A binder to this site on a bacterial DUF86 domain-containing protein had to cover hydrophobic side chains interspersed with aspartates, lysines and exposed backbone. Burying the former is generally favorable, but polar groups that lose their water need new partners.

The target sequence was: MDWPLIEQKLESLRRSIFRVKEKCPETAAGLAADYDAQDILSLNLTRAVQMCVDIGAHLVSDSKFPPPGTMGKTFDILCDVGIISADLAGRMKKAVGFRNIAVHNYESINWAIVFAIATTHIRDFEEFARAVSRLSDTH

The starting antibody Fv was: VH: QVQLVQSGAEVKKPGASVKVSCKASGYDLDFLLIHWVRQAPGQGLEWMGRILMKYFIIKYAPRLQDRVTMTRDTSTSTVYMELSSLRSEDTAVYYCARIPYSEPFAYWGQGTTVTVSS VL: DVVMTQSPLSLPVTLGQPASISCKSSQSLLAGDGNNALHWFQQRPGQSPRRLIYKASNRGSGVPDRFSGSGSGTDFTLKISRVEAEDVGVYYCMQTFQDPATFGQGTRLEIK

Folding the sequences together gives this model.
Amino acid sequence: MDWPLIEQKLESLRRSIFRVKEKCPETAAGLAADYDAQDILSLNLTRAVQMCVDIGAHLVSDSKFPPPGTMGKTFDILCDVGIISADLAGRMKKAVGFRNIAVHNYESINWAIVFAIATTHIRDFEEFARAVSRLSDTH
Amino acid sequence: QVQLVQSGAEVKKPGASVKVSCKASGYDLDFLLIHWVRQAPGQGLEWMGRILMKYFIIKYAPRLQDRVTMTRDTSTSTVYMELSSLRSEDTAVYYCARIPYSEPFAYWGQGTTVTVSS
Amino acid sequence: DVVMTQSPLSLPVTLGQPASISCKSSQSLLAGDGNNALHWFQQRPGQSPRRLIYKASNRGSGVPDRFSGSGSGTDFTLKISRVEAEDVGVYYCMQTFQDPATFGQGTRLEIK
């Protein structure tokens, strides 16, 4: 297990979370009207999701689990092995849905959903980061 | 095929400890999440806790956390559950089990009868 | 702790007839992806438990299709479409939504 690599990805995740919090407008309507904030939030939320997927994939890479067929499957495997809860896994899989739209179909983005991710569900990324950080500290 | 084989029956006096083993075979054992579940005679199932072999992640049931200890030996693919300060109400069959959330395959050990009598 | 309540606790059934077992949780078991962290187990007399259903509605490997699970949130049901002699035993629901994992009290199924 490459724990220094995991720590590097955790730091990148923290920076992306910080940037989202820093630049998120006060309201969903404000975000929908602000193209600069839209770009900053979509980029940094996409990076945050990718970091969580990359960390998860690295944690399970030495197992006989089938390679994840989707990014969301990574979180199911982390749940099955007891690293994260079923509820956190489910919430992280919703964030993958956003990342897929942002990467493949940007004009279909619902900015009210992005606002909810950036304000309410940002804590899901923080909880994931804490779960991995505690595991890294013991190894 | 995964198999979970447990240690044999135990008879103990109140105040003693018991250590039950659960040996896993037949699959990639590093990512094996093992639950411990007990069943008193004529009663239902009670979850005691869970242990992940590879990263040594343990969660205990709060009602038992001051008396139960789970450990592992990765070289033998074996997990252990130790229950201390035994009482007569700890008389039960103790099971280890693999119960994945997202996969169709679940496995239970054969059970270990622990009898606590004065 | 999440409390799991089964009903009935005793279920006498005529061979070949359907059976239905209810499980209610004290809080929602619905995860963010629409799946429920709810499982059903069968324990035949003198045997270890065997999982029948995972995620509320998915049959485990090797489980006959006469067993089905349904429900979401707090209300769940296990159904056996035609009870057979080998179905005698105790049935448990289990939640793995949060620690500690918890079981229902069990439902004893017997042939009349």
């Amino acid at each position: 297990m490459d724990w220094p690599l995991i720590e590097q990805k955790l730091e990148s995740l923290r920076r992306s979370i910080f940037r989202v919090k820093e630049k998120c407008p006060e309201t969903a309507a404000g975000l929908a009207a602000d193209y600069d904030a839209q770009d900053i939030l979509s980029l940094n939320l996409t990076r945050a999701v990718q970091m969580c997927v990359d960390i998860g994939a690295h944690l399970v890479s030495d197992s006989k689990f089938p390679p994840p067929g989707t990014m969301g499957k990574t979180f199911d495997i982390l749940c099955d092995v007891g690293i994260i809860s079923a509820d956190l896994a489910g919430r992280m899989k919703k964030a993958v849905g956003f990342r897929n739209i942002a990467v493949h179909n940007y004009e279909s983005i619902n900015w009210a959903i992005v606002f909810a991710i950036a304000t309410t569900h940002i804590r899901d990324f923080e909880e994931f980061a804490r779960a991995v950080s505690r595991l890294s500290d013991t190894h | 095929q995964v198999q979970l084989v447990q240690s044999g029956a135990e008879v103990k006096k109140p105040g003693a400890s018991v250590k039950v083993s659960c040996k896993a075979s037949g699959y990639d054992l590093d990512f094996l999440l093992i639950h411990w579940v007990r069943q008193a005679p004529g009663q239902g199932l009670e979850w005691m806790g869970r242990i992940l072999m590879k990263y040594f992640i343990i969660k205990y049931a709060p009602r038992l956390q001051d008396r139960v200890t789970m450990t592992r030996d990765t070289s033998t693919s074996t997990v252990y559950m130790e229950l201390s300060s035994l009482r007569s109400e700890d008389t039960a069959v103790y099971y280890c089990a693999r119960i994945p959330y997202s996969e169709p395959f679940a496995y239970w050990g054969q059970g270990t009868t622990v009898t606590v009598s004065s | 702790d999440v409390v799991m309540t089964q009903s009935p606790l005793s279920l006498p059934v005529t061979l070949g007839q359907p059976a239905s077992i209810s499980c209610k949780s004290s809080q929602s078991l619905l995860a963010g992806d629409g799946n429920n962290a709810l499982h059903w187990f069968q324990q035949r007399p003198g045997q270890s438990p065997r999982r029948l259903i995972y995620k509320a509605s998915n049959r485990g490997s090797g489980v006959p299709d006469r067993f089905s699970g349904s429900g979401s949130g707090t209300d769940f049901t296990l159904k056996i479409s035609r009870v057979e002699a080998e179905d005698v035993g105790v049935y448990y629901c289990m939640q793995t939504f949060q620690d500690p994992a918890t079981f229902g009290q069990g439902t004893r199924l017997e042939i009349k």

Every structure and every effect on binding described here was computed, not measured. Numbering is sequential along each chain; antibody residues are labelled VH or VL, and unlabelled residues belong to the target.

The first mutation was VH Phe31 to Met, in CDR-H1, where the ring lay against Val60, Ser63, Phe65 and Val81. The modelled interface improved, and the mutant became the current lead. Methionine kept all those neighbors except Val60, so a flexible side chain may have fitted this patch more comfortably than a rigid ring.

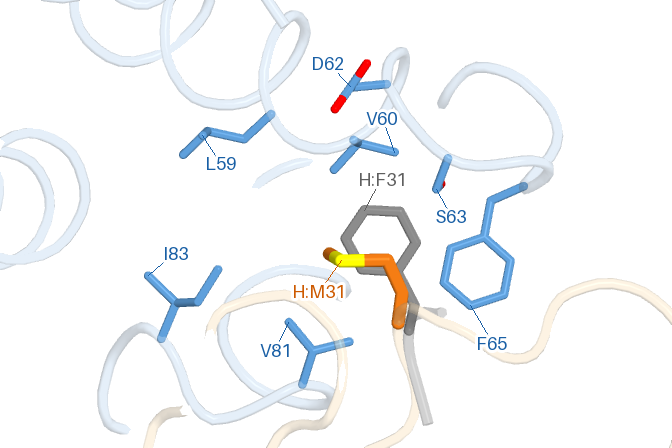
VH Phe31 to Met near Val60, Ser63, Phe65 and Val81, with the old side chain gray, the new one orange and target residues blue. In every panel, a dashed line is a polar contact in that particular model; the discussion ignores those that don't recur across predictions.

VL Ala31 to Leu enlarged a CDR-L1 side chain that rested on Ala86. This mutant was predicted to bind far worse and was dropped. It could not be placed reliably on the target, so crowding by the leucine was only a guess.

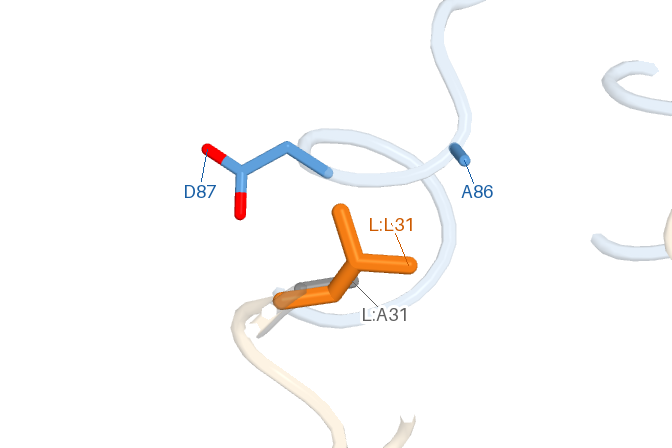
VL Ala31 to Leu beside Ala86 and Asp87.

VH Asp28 to Asn removed the charge from a CDR-H1 residue lying against Lys64. The ranking hardly moved, and the aspartate stayed. Asparagine made no persistent contact, suggesting that this interaction contributed little.

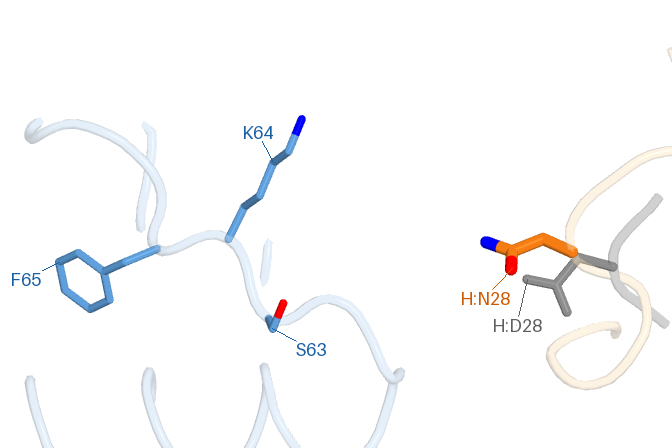
VH Asp28 to Asn near Ser63, Lys64 and Phe65.

In CDR-L3, VL Phe97 to Arg was paired with VL Gln98 to Tyr. The phenylalanine had leaned on Asp87, while the glutamine had no stable partner. The pair scored far below the current lead and was discarded. Arginine formed a salt bridge with Asp87 and tyrosine found no steady contact, while VL Ala31 lost Ala86, VL Gly32 lost its backbone hydrogen bond to Lys94, and VH Ser102 left Asp76. Those losses may have outweighed the new charge pair, though neither mutation could be blamed alone.

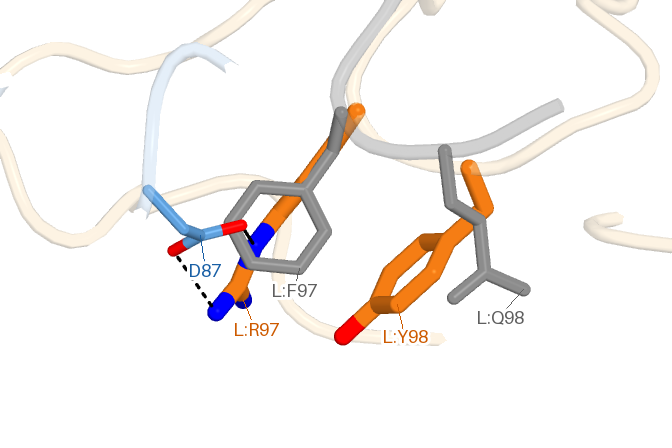
VL Phe97 to Arg and VL Gln98 to Tyr with Asp87.

The next mutant combined VH Leu52 to Asn, VL Ala31 to Leu and VL Thr96 to Asn. The CDR-H2 leucine had touched Val81 and Ile83, the alanine Ala86, and the CDR-L3 threonine nothing consistently. Together they were predicted to strengthen binding, and all three were carried forward. VH Asn52 hydrogen-bonded to the backbone of Val81, VL Leu31 sat on Ala86, and VL Asn96 grazed it. VH Leu33 gained Asp80 and VH Ile57 gained Gly82 and Ile83, although VH Tyr55 and VH Tyr101 lost contacts. A closer fit along this stretch of the target may have helped, but no single mutation earned the credit. The VL leucine that had fared so badly alone was evidently tolerated in this company.

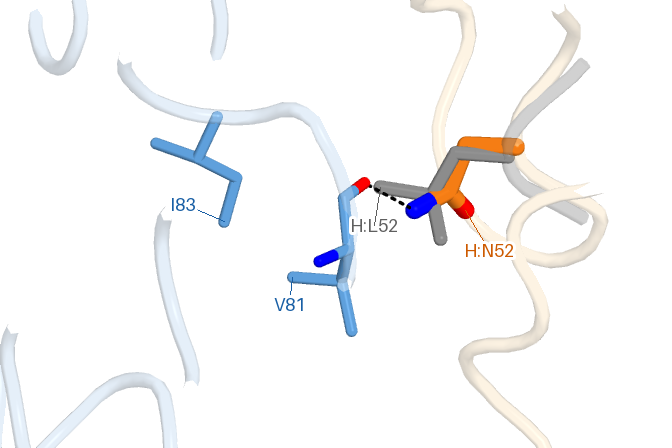
VH Leu52 to Asn beside Val81 and Ile83.

VH Lys54 to Phe replaced a CDR-H2 lysine that formed both a salt bridge with Asp62 and a hydrogen bond to its backbone. The modelled interface deteriorated, so lysine was retained. Phenylalanine found no lasting partner, and new contacts from VH Tyr55 to Met1 and Leu59 apparently could not make up for losing the charged hydrogen-bond donor.

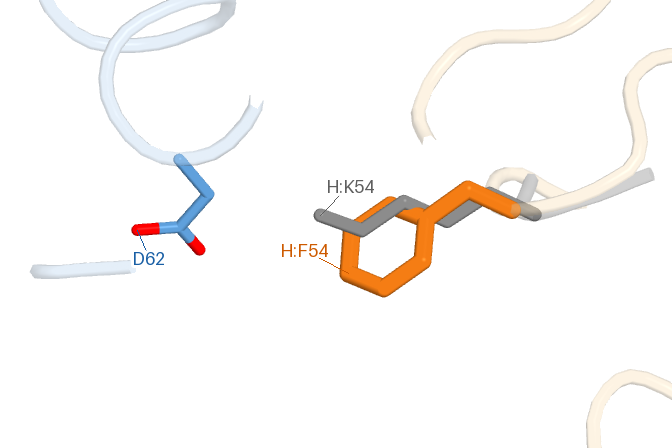
VH Lys54 to Phe next to Asp62.

VL Phe97 to Arg was then combined with VL Pro100 to Tyr. The phenylalanine still lay against Asp87, and the proline, also in CDR-L3, had no regular target contact. This mutant ranked better and became the current lead. VL Arg97 engaged Asp87 through packing, a salt bridge and a hydrogen bond between their backbones. VH Arg50 bonded to the Gly82 backbone and VH Tyr101 recovered Cys79 and Ala86, while VL Lys55 lost both a salt bridge with Asp76 and a likely repulsion from Lys93. The new tyrosine made no steady contact; it may have helped position the loop, but its effect was not separated from the arginine's.

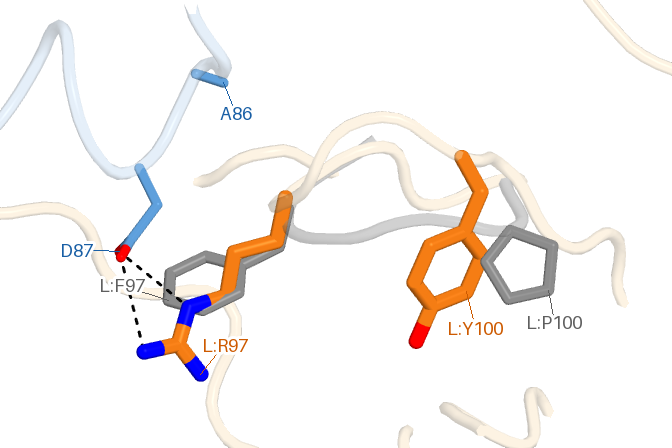
VL Phe97 to Arg and VL Pro100 to Tyr near Ala86 and Asp87.

VH Phe56 to Gln and VL Gln98 to His changed a CDR-H2 ring that brushed Thr138 and an amide that now hydrogen-bonded to Asp87. Predicted binding was essentially unchanged, and neither was kept. VH Gln56 lost touch with the target, while VL His98 rested against Asp87 without the hydrogen bond. Neither original contact seemed critical.

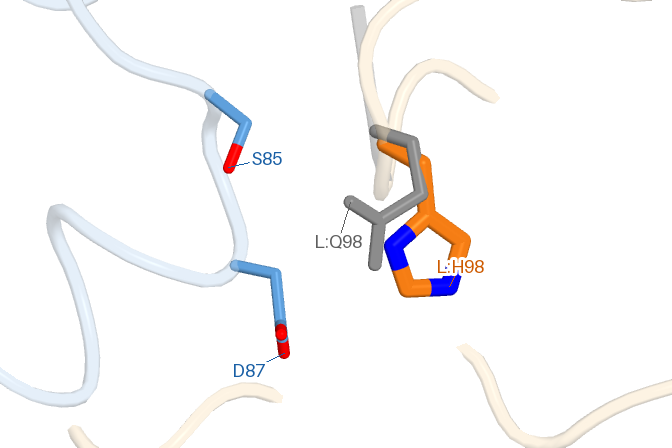
VL Gln98 to His near Ser85 and Asp87.

VH Leu29 to Val shortened a CDR-H1 residue touching Phe65, and the accompanying VL Gln98 to Tyr replaced the amide bonded to Asp87. The mutant scored level with the current lead, which stood. Valine no longer reached Phe65, and tyrosine lay against Asp87. VL Arg97 and VL Tyr98 coexisted here without evident cost, so their earlier poor showing probably depended on the surrounding sequence.

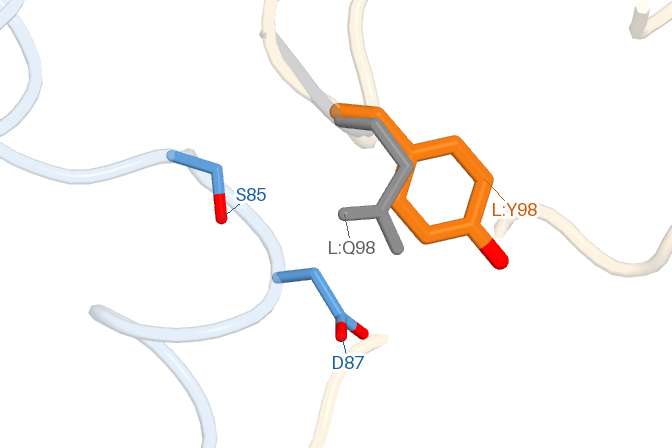
VL Gln98 to Tyr near Ser85 and Asp87.

VH Asn52 to Ile exchanged the amide bonded to the Val81 backbone for a branched hydrocarbon. It ranked about the same, and asparagine remained. Isoleucine settled against Gly82, while VH Tyr55 and VH Ile57 traded contacts with Ile83 for contacts with Thr138. The hydrogen bond therefore appeared replaceable, a caution against crediting it with the earlier gain.

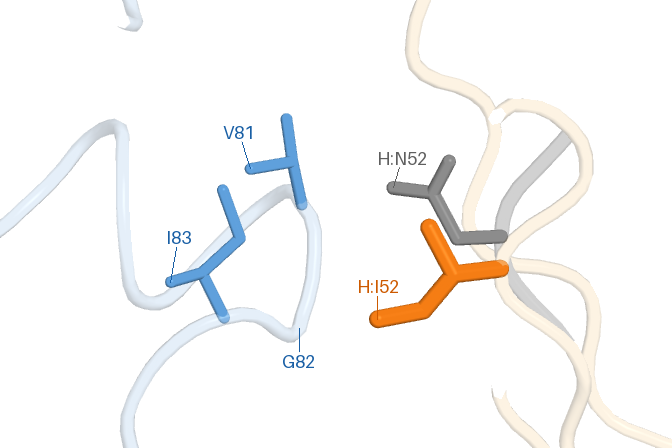
VH Asn52 to Ile alongside Val81, Gly82 and Ile83.

VH Tyr27 to Phe came with VL Asp99 to Glu. The CDR-H1 tyrosine had no persistent target contact, and the CDR-L3 aspartate only skimmed Ser85. The modelled interface was neither better nor worse, and the pair was set aside. The longer glutamate reached Ser85 more fully and phenylalanine remained unengaged, as might be expected of conservative changes at the rim.

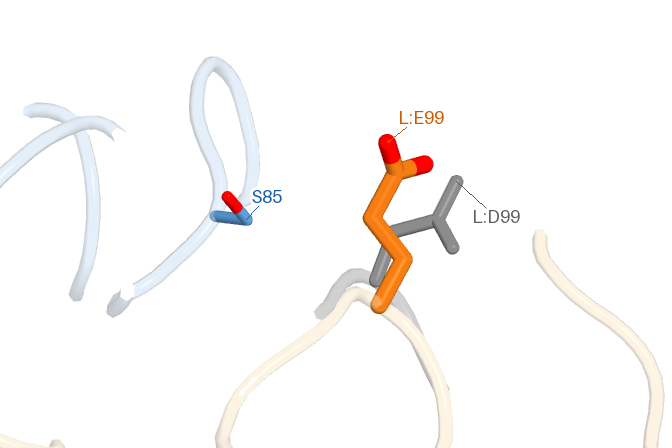
VL Asp99 to Glu beside Ser85.

Another mutant joined VH Tyr27 to Phe, at that unengaged position, with VH Ile57 to Tyr and VL Asp33 to Tyr. The isoleucine had touched Ile83 and Leu135. The CDR-L1 aspartate, though close to the like-charged Asp76, had a salt bridge with Lys93 and a backbone hydrogen bond with Gly90. The combination was predicted to weaken binding and was rejected. VH Tyr57 contacted Gly82 and Leu135, while VL Tyr33 lay along Lys93 and Lys94 and bonded to the Lys93 backbone. The lost salt bridge was a plausible cause, but so was the loss of packing against Ile83.

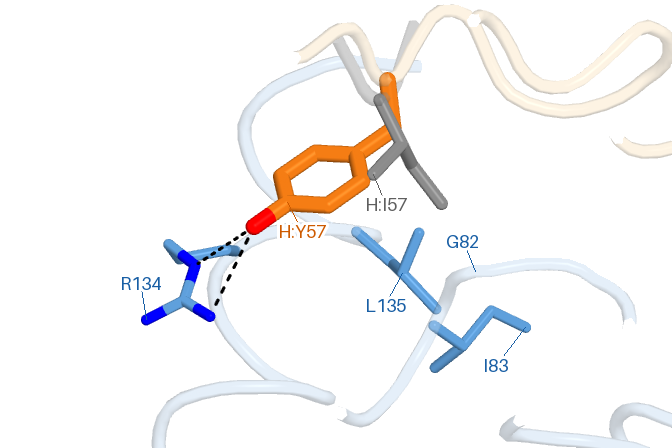
VH Ile57 to Tyr among Gly82, Ile83, Arg134 and Leu135.

VH Tyr55 to His altered a CDR-H2 ring nestled against Trp3, Ile83 and Leu135. The mutant ranked alongside the current lead and was not adopted. Histidine kept only Leu135, and the contacts did not explain why losing the others cost so little.

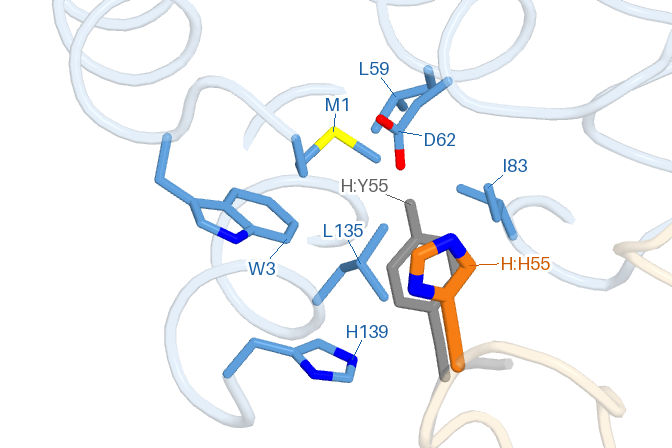
VH Tyr55 to His near Trp3, Leu59, Ile83 and Leu135.

VH Leu33 to Trp, VL Gly32 to Gln and VL Arg97 to Lys were made together. The CDR-H1 leucine had covered Asp80, Val81 and Gly82; the CDR-L1 glycine had lightly touched Gly90, Arg91 and Lys94; and the arginine had held Asp87. The modelled interface deteriorated sharply, and none was kept. Tryptophan hydrogen-bonded to the Asp80 backbone and glutamine to Lys94, but lysine made no salt bridge with Asp87. VH Pro100 also lost Asp80, and VL Asp33 its backbone bond with Gly90. Added bulk may have displaced neighboring residues, although that could not be separated from the lost charge pair.

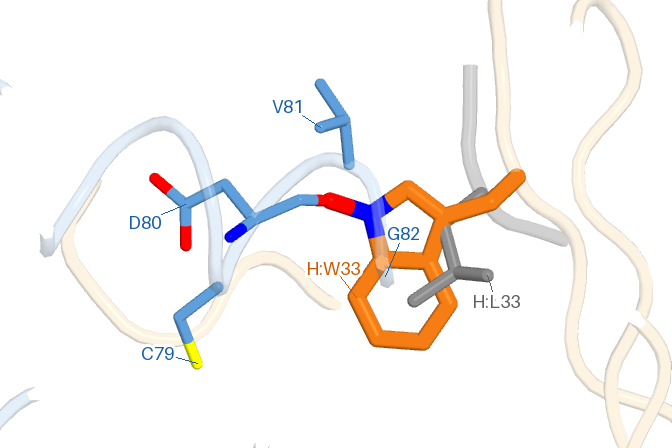
VH Leu33 to Trp beside Cys79, Asp80, Val81 and Gly82.

The best design overall carried VH Phe31 to Met, VH Leu52 to Asn, VL Ala31 to Leu, VL Thr96 to Asn, VL Phe97 to Arg and VL Pro100 to Tyr. It ranked far better than the start, and its interface was predicted with confidence.

Its sequence was: VH: QVQLVQSGAEVKKPGASVKVSCKASGYDLDMLLIHWVRQAPGQGLEWMGRINMKYFIIKYAPRLQDRVTMTRDTSTSTVYMELSSLRSEDTAVYYCARIPYSEPFAYWGQGTTVTVSS VL: DVVMTQSPLSLPVTLGQPASISCKSSQSLLLGDGNNALHWFQQRPGQSPRRLIYKASNRGSGVPDRFSGSGSGTDFTLKISRVEAEDVGVYYCMQNRQDYATFGQGTRLEIK

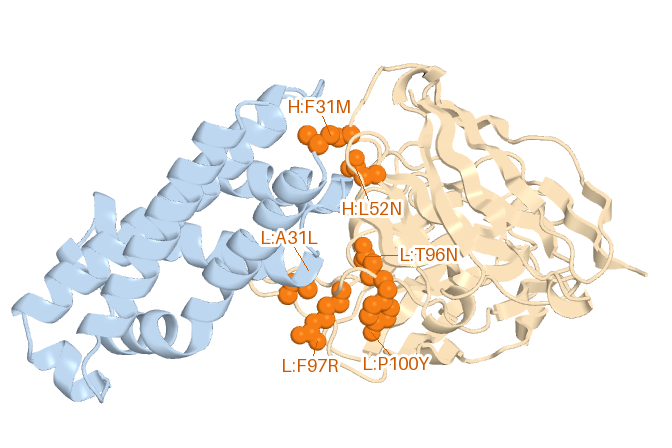
The final complex, with the target pale blue, the antibody pale orange and side chains that differ from the start as orange spheres.

The predictions favored a binder centered on the target stretch from Asp80 to Ile83. VH Pro100, VH Tyr101 and VH Ser102 gathered around Asp80 and VH Arg50 bonded to the Gly82 backbone, although none of these was varied. Around them, the best design used medium-sized hydrophobic side chains: VH Met31, the only improvement shown in isolation, along with VH Leu33 and VH Ile57. VH position 52 accepted either asparagine or isoleucine.

Farther out, the predictions favored complementary charges: VH Lys54 for Asp62 and, on the less direct evidence of combined mutations, VL Arg97 for Asp87 and VL Asp33 for Lys93. The charge at VH position 28 and the size of the ring at VH position 55 mattered little. The changes to avoid were those that traded the three favored salt bridges for bulk or new hydrogen bonds. Enlarging VH Leu33 or the small CDR-L1 residues also looked risky, although VL Leu31 showed that the predicted effect of a side chain could depend on what changed with it.